# Nanobody design against Prochlorococcus adenylate kinase

The target is adenylate kinase from Prochlorococcus.

Target sequence: MKKHLLFLGPPGAGKGTQAAYLSEANSYLHLSTGELLRKEIDLDTYLGKQVKDIMNKGELVSDQLVLEIVNKNLSKDNKGWILDGYPRNLSQVNSLNEVLMNINQPLEIVFYLDVPDEVLIKRLLLRGRKDDNEETIKTRLKIYKETTEPLIEYYKNLSLLEYINADGDLKTISNDIKQKMA

Starting nanobody, numbered sequentially along the chain: QVQLVESGGGLVQAGGSLRLSCAVSGRIRSIWAVGWFRQAPGKEREFVAGIPWYVDNTYVADSAKGRFTISRDNAKNSVYLQMDSLKPEDTALYYCAAIEDWMFVGSRLPVWYDYWGQGTQVTVSS

This is the structural model for those sequences.
Amino acid sequence: MKKHLLFLGPPGAGKGTQAAYLSEANSYLHLSTGELLRKEIDLDTYLGKQVKDIMNKGELVSDQLVLEIVNKNLSKDNKGWILDGYPRNLSQVNSLNEVLMNINQPLEIVFYLDVPDEVLIKRLLLRGRKDDNEETIKTRLKIYKETTEPLIEYYKNLSLLEYINADGDLKTISNDIKQKMA
Amino acid sequence: QVQLVESGGGLVQAGGSLRLSCAVSGRIRSIWAVGWFRQAPGKEREFVAGIPWYVDNTYVADSAKGRFTISRDNAKNSVYLQMDSLKPEDTALYYCAAIEDWMFVGSRLPVWYDYWGQGTQVTVSS
Repeated sequence: MKKHLLFLGPPGAGKGTQAAYLSEANSYLHLSTGELLRKEIDLDTYLGKQVKDIMNKGELVSDQLVLEIVNKNLSKDNKGWILDGYPRNLSQVNSLNEVLMNINQPLEIVFYLDVPDEVLIKRLLLRGRKDDNEETIKTRLKIYKETTEPLIEYYKNLSLLEYINADGDLKTISNDIKQKMA
Repeated sequence: QVQLVESGGGLVQAGGSLRLSCAVSGRIRSIWAVGWFRQAPGKEREFVAGIPWYVDNTYVADSAKGRFTISRDNAKNSVYLQMDSLKPEDTALYYCAAIEDWMFVGSRLPVWYDYWGQGTQVTVSS
């Protein structure tokens, strides 16, 4: 049973939903970067105060600060974990590799939730997001793919990448993921 | 999962003022910023102003700078757009929108927003 997982996938692919299902089924930590940042802010921790200060200055939250928050949560006792929303680029991959090596918890599998562009466009248009148009959605998908392609290639070259056909019902997709992590 | 409802639009004479409200409900903790957009007939939607959910800085488009102020009331889960010194060219359907992606909240709000309201009409007569 694989214990150290990463989920990749475009918007609309169901990445967060599948990560949550797998986390609950195995009692793994679901390390959703957005949720971790929000938690630090809500609890007014030292890291949360730093995030708020950066945002108040109109600056982007640094890769180093995101890594510190992820590392803090990886240091907790766990049966396994699932990263969702980080890394998003090769610089972050390199930083993550250093953290994971130091705690001897290497990535064991990377799931890429693969959905045809036409299906993603239909899903995003049909979700009732008023005034989204096909060109805006195509632009967002293009940016995602250009940003994500180096990550896919990196993990594929390490024989860690597994494609998941995420064009289907949630239960079928979840069962496919479970079989591939065994 | 997040719903946005605009109110406060109407007909106003040039030089007048309006206060728009955006009520946020549902899974409020999932959002990172709220923005106001507007779209005049035959024109593309444009950004007007934005405010992060967890911090106090604001962003205002050049066309509205000095005339419009965006603010937030977390107790009411609401975001406001105070529009002063209104001009006929401010006539548009005004939308509020919210984003879930923390990555772009900093110095520049993204053009992509995850949730949108239905809009409230502002008409400025000369």

All structures here are computed, and the binding outcomes are predictions drawn from them, not measurements.

## The three CDRs

Mutant R29Y/V55T/D101T/G106P is predicted to show diminished binding. In the starting design, Arg29 and Asp101 form salt bridges with target Asp42 and Arg88, Val55 rests against target Lys52, Met55 and Asn56, and Gly106 grazes target Gly58 and Glu59. The mutant has no reliable pose, and no single mutation can be blamed.

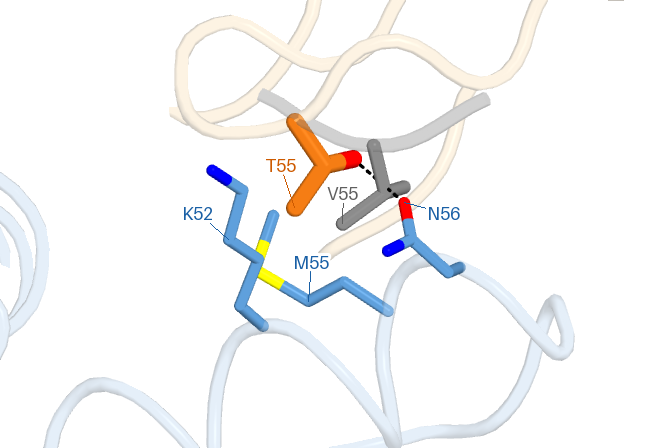
V55T beside target Lys52, Met55 and Asn56, with the old side chain gray, the new one orange and target residues blue. Here and below, any dashes link polar atoms that lie close in one sampled model; a bond that most other predictions lack is treated as absent in the text.

Under W32F/D56G/W112F, modelled binding is worse. The current lead's Trp32 covers target Gly34, Leu37, Arg38, Ile41 and Met55, its Asp56 makes a backbone hydrogen bond with target Asn56, and its Trp112 lies against target Thr136 and Arg140. Smaller rings may cover too little surface, though the mutant's placement is too uncertain to tell.

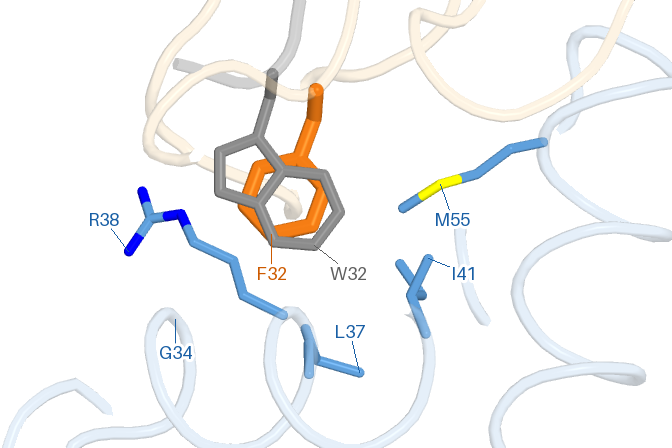
W32F with target Gly34, Leu37, Arg38, Ile41 and Met55.

With S30Y/N57S/W102F, the nanobody is likely a poorer binder than the current lead. Ser30 only brushes target Arg38 and Asn57 leans on target Asn56, while Trp102 fills a largely nonpolar patch of target Thr33, Gly34, Leu37 and Val66. No dependable complex emerges to show which change matters.

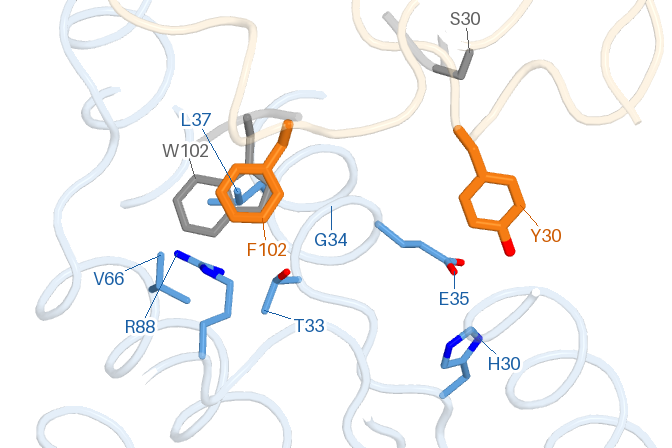
W102F and S30Y near target Thr33, Glu35, Leu37 and Val66.

Swapped into the current lead, W32R/V55D/N57T severely impairs predicted binding. Trp32 and Val55 both touch target Met55, and Asn57 adjoins target Asn56. The new pose is uncertain, but charges plausibly suit this partly greasy surface poorly, particularly an arginine beside target Arg38.

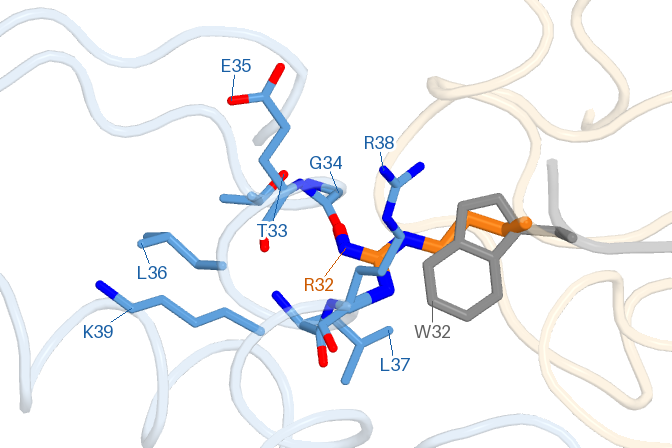
W32R near target Gly34, Leu37 and Arg38.

## The CDR1 edge and CDR3

Predicted binding after R29S remains comparable. Arg29's salt bridge to target Asp42 and backbone hydrogen bond to target Arg38 give way to light contact with target Glu35 and Arg38, and binder Arg45 approaches the like-charged target Arg129. The bridge appears dispensable, but the current lead keeps Arg29.

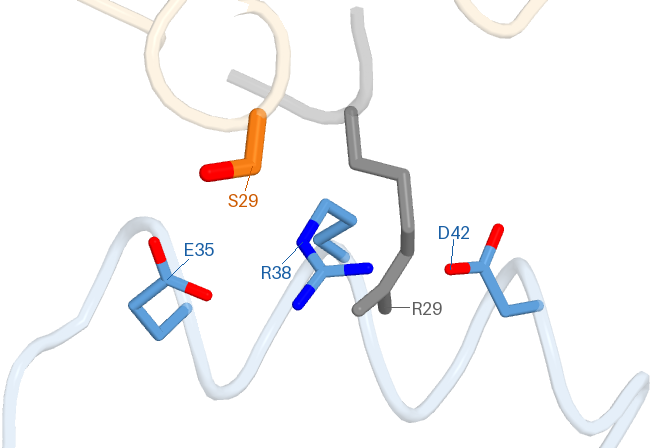
R29S with target Glu35, Arg38 and Asp42.

Mutant W32F/W102F/R108P/W112D has diminished binding in the model. It replaces both tryptophans around target Leu37 and the one against target Arg140, along with Arg108, which has no lasting contact. Lost aromatic surface is a possible cause, though no trustworthy pose confirms it.

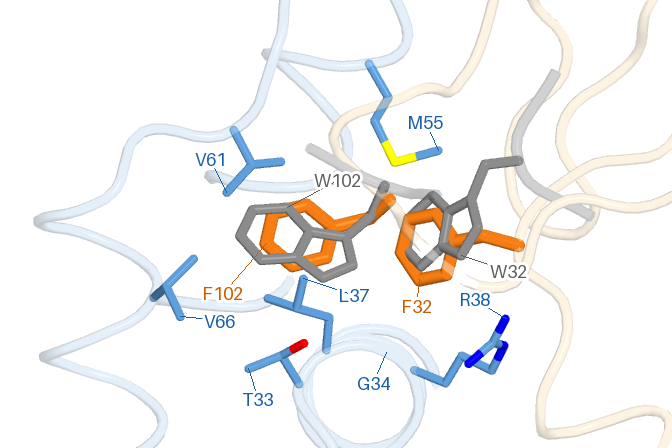
W102F and W32F around target Gly34, Leu37, Met55 and Val66.

Under D101V, expected binding is worse. Valine cannot replace Asp101's salt bridge to target Arg88, and the nanobody no longer settles into a clear pose. Since this mutation comes alone, it suggests that the charge pair matters.

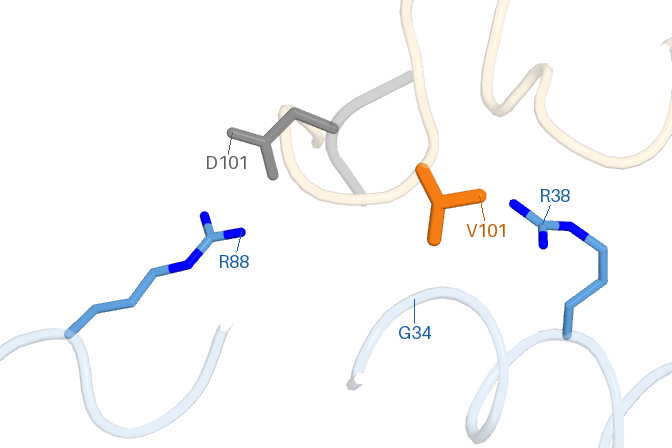
D101V laid onto the earlier design's pose, near target Arg38 and Arg88.

V111A likely makes a better binder than the current lead. Val111 has no consistent target contact, whereas alanine lightly touches target Thr136, Thr139 and Arg140, and binder Asp114 gains a salt bridge to target Arg127. The smaller side chain may let CDR3 sit closer. This mutant becomes the current lead.

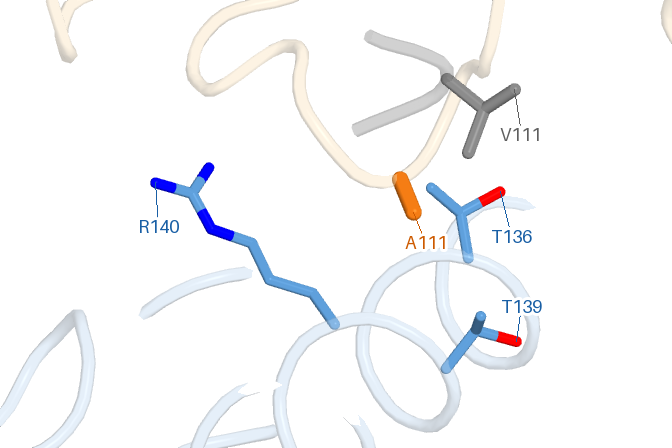
V111A near target Thr136, Thr139 and Arg140, with the old binder laid onto the new pose.

## CDR2 and neighbouring loops

Introduced into the current lead, Y54R impairs computed binding. Tyr54 hydrogen-bonds to target Arg38 and lies against it and Ile41. Arginine keeps the packing but trades the hydrogen bond for adjacent positive charges, a likely source of repulsion. Elsewhere, binder Arg45 gains a salt bridge to target Asp132, and binder Trp116 leaves target Gly128.

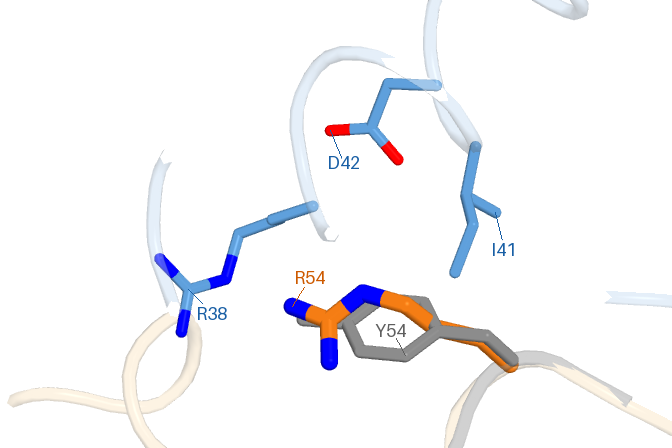
Y54R beside target Arg38, Ile41 and Asp42.

Predicted binding after Y54R/D56L/N57Q/D114R deteriorates sharply. Besides repeating Arg54, the mutant alters both residues that hydrogen-bond to target Asn56 and reverses the charge of Asp114, which bridges target Arg127 and Arg140. It cannot be placed reliably, but repulsion at two arginine-bearing sites is a reasonable guess.

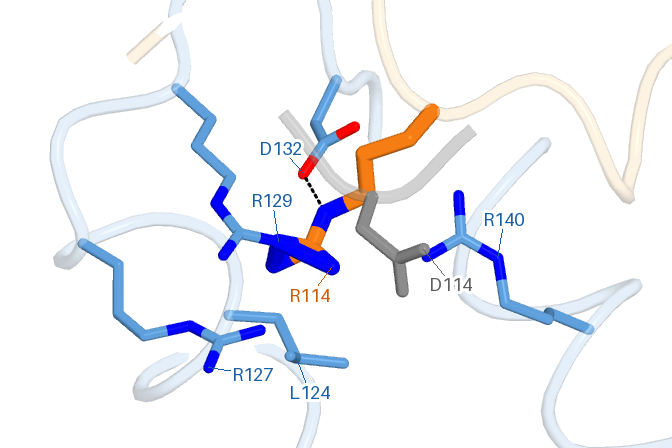
D114R among target Arg127, Arg129, Asp132 and Arg140.

Mutant W32G/V55F/F104L/A111P shows greatly diminished predicted binding. Glycine strips away Trp32's broad contact, and phenylalanine adds bulk where Val55 meets target Lys52, Met55 and Asn56. Phe104 and Ala111 have only glancing contacts, with target Arg88 and around target Thr136 respectively. Without a credible pose, these effects cannot be separated.

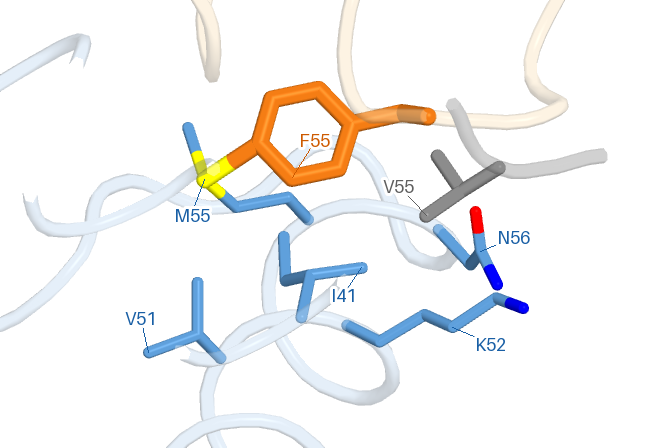
V55F near target Lys52, Met55 and Asn56.

## CDR3 and the surface around target Met55

Under N57Y/W102F/V105L/G106Y, modelled binding is better. Tyr106 reaches target Gly58, Glu59 and Leu60 and hydrogen-bonds to the backbone of target Met55 and Glu59, where glycine had no steady contact. Tyr57 exchanges hydrogen bonds to target Asn56 for packing along Asn56, Lys57 and Gly58, and Leu105 meets target Met55 more fully than valine did.

Phe102 stays in tryptophan's patch but lacks its hydrogen bond to target Thr33. Binder Arg29 regains its bridge to target Asp42, and binder Gln118 touches target Arg129. Wider coverage of the target loop may explain the gain, though no mutation is isolated. All four enter the current lead.

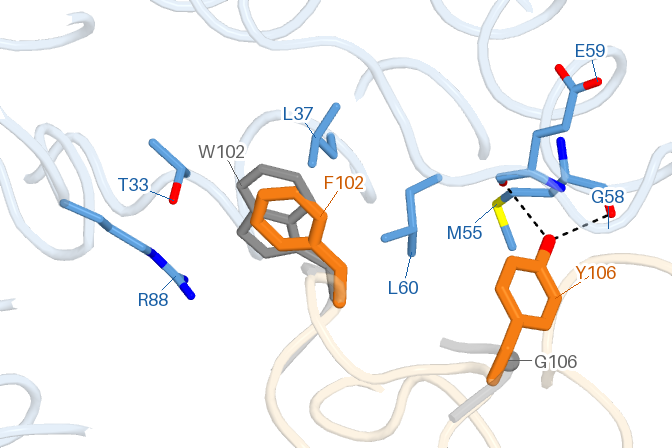
W102F and G106Y with target Thr33, Leu37, Met55, Gly58, Glu59 and Leu60.

With Y54M/M103R/Y106I, the nanobody is likely a far poorer binder than the current lead. The side-chain hydrogen bonds of Tyr54 and Tyr106 are no longer possible, and a positive charge replaces Met103 against target Arg88. Any of these could contribute, and the pose is unresolved.

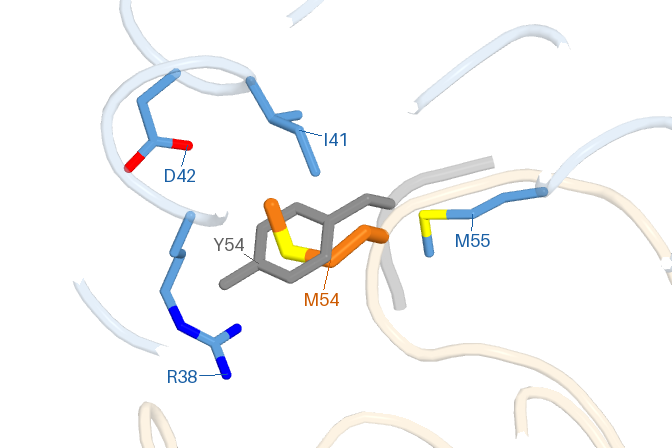
Y54M near target Arg38, Ile41 and Met55.

Swapped into the current lead, R29S does not appreciably alter predicted binding. Serine keeps the backbone hydrogen bond to target Arg38, while the bridge to target Asp42 and binder Gln118's contact with target Arg129 disappear. The bridge again seems to add little, and the current lead is unchanged.

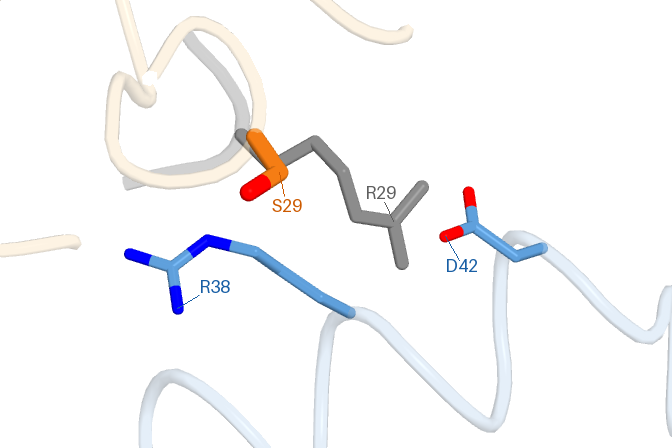
R29S beside target Arg38 and Asp42.

Computed binding after F102D deteriorates greatly. Phenylalanine sits against target Thr33, Gly34, Leu37 and Val66, while the aspartate mutant finds no convincing pose. A small charged group would probably leave this patch unfilled and be costly to bury.

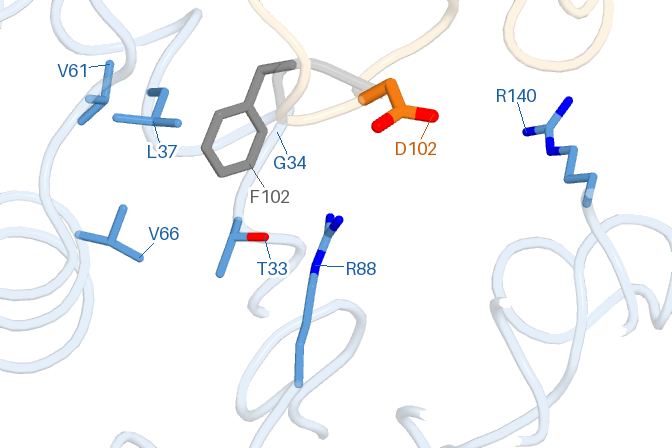
F102D laid onto the earlier design's pose, near target Thr33, Gly34, Leu37 and Val66.

Mutant A33G/F102Y/L109E has enhanced predicted binding. Tyr102 keeps phenylalanine's packing and restores a hydrogen bond to target Thr33. Binder positions 33 and 109 have no steady target contact before or after, although indirect effects are possible. Tyr106 loses its hydrogen bond to target Glu59, and Gln118 its packing against target Arg129. The new hydroxyl is a plausible but unproven cause of the gain, and all three mutations join the current lead.

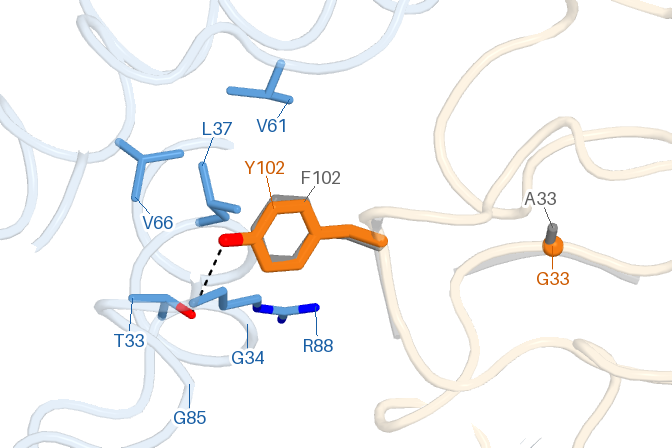
F102Y and A33G near target Thr33, Gly34, Leu37 and Val66.

Under L105R/Y106R/P110A/Y115F, predicted binding is far worse. Arg105 shifts from leucine's place on target Met55 to target Leu60. Arg106 touches only target Gly58, giving up tyrosine's wider packing and its hydrogen bond to the Met55 backbone. Ala110 and Phe115 keep their predecessors' contacts with target Thr136 and Arg127.

Elsewhere, binder Ser30 gains a backbone hydrogen bond to target Arg38 and Tyr54 reaches target Met55, while Trp112 leaves target Arg140. The losses at binder positions 105 and 106 offer the likeliest explanation.

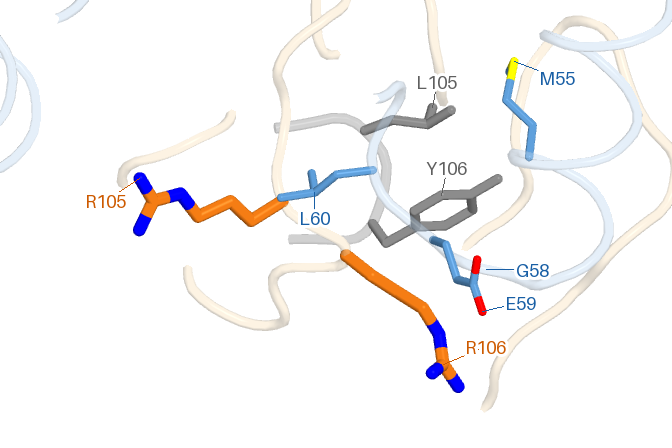
Y106R and L105R with target Met55, Gly58, Glu59 and Leu60.

## What the target favors

The best design overall carries A33G/N57Y/W102Y/V105L/G106Y/L109E/V111A. It has a confidently modelled interface and is predicted to bind far better than the start.

Final sequence: QVQLVESGGGLVQAGGSLRLSCAVSGRIRSIWGVGWFRQAPGKEREFVAGIPWYVDYTYVADSAKGRFTISRDNAKNSVYLQMDSLKPEDTALYYCAAIEDYMFLYSREPAWYDYWGQGTQVTVSS

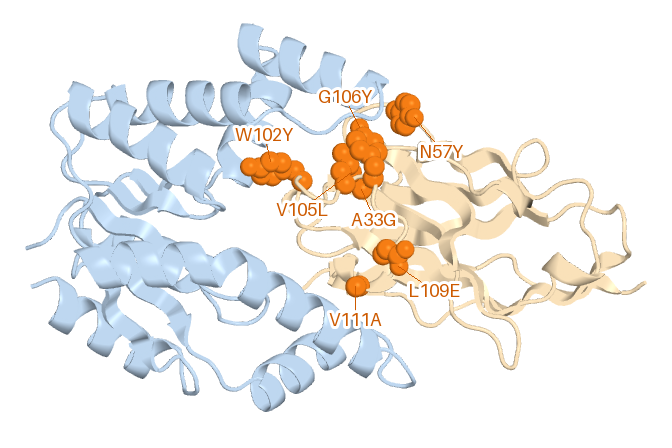
The whole final complex, with the target pale blue, the binder pale orange and side chains that differ from the start as orange spheres.

The predictions favor aromatic and nonpolar side chains across the target surface from Thr33 to Val66. Binder position 102 suits an aromatic ring, with tyrosine both filling the patch and hydrogen-bonding to target Thr33. Trp32, Tyr54 and Val55 cover the neighbouring helices, while Tyr57, Leu105 and Tyr106 extend the contact from target Met55 to Leu60. Apart from positions 54 and 102, the evidence here comes from combined mutations.

Opposite the target's arginines, the models favor acidic residues: Asp101 for Arg88, Glu100 for Arg127, and Asp114 for Arg127 and Arg140. A small residue suits position 111, beside Trp112's contact with target Arg140 and Ile143. Framework Arg45, Tyr95 and Gln118 add contacts around target Arg129 to Asn133, while Arg29 appears optional.

The predictions argue against aspartate at binder position 102, losing the acid at 101, and placing arginine at 54 next to target Arg38. Less directly, they also discourage shrinking Trp32 or putting positive charge at 103, 105, 106 or 114.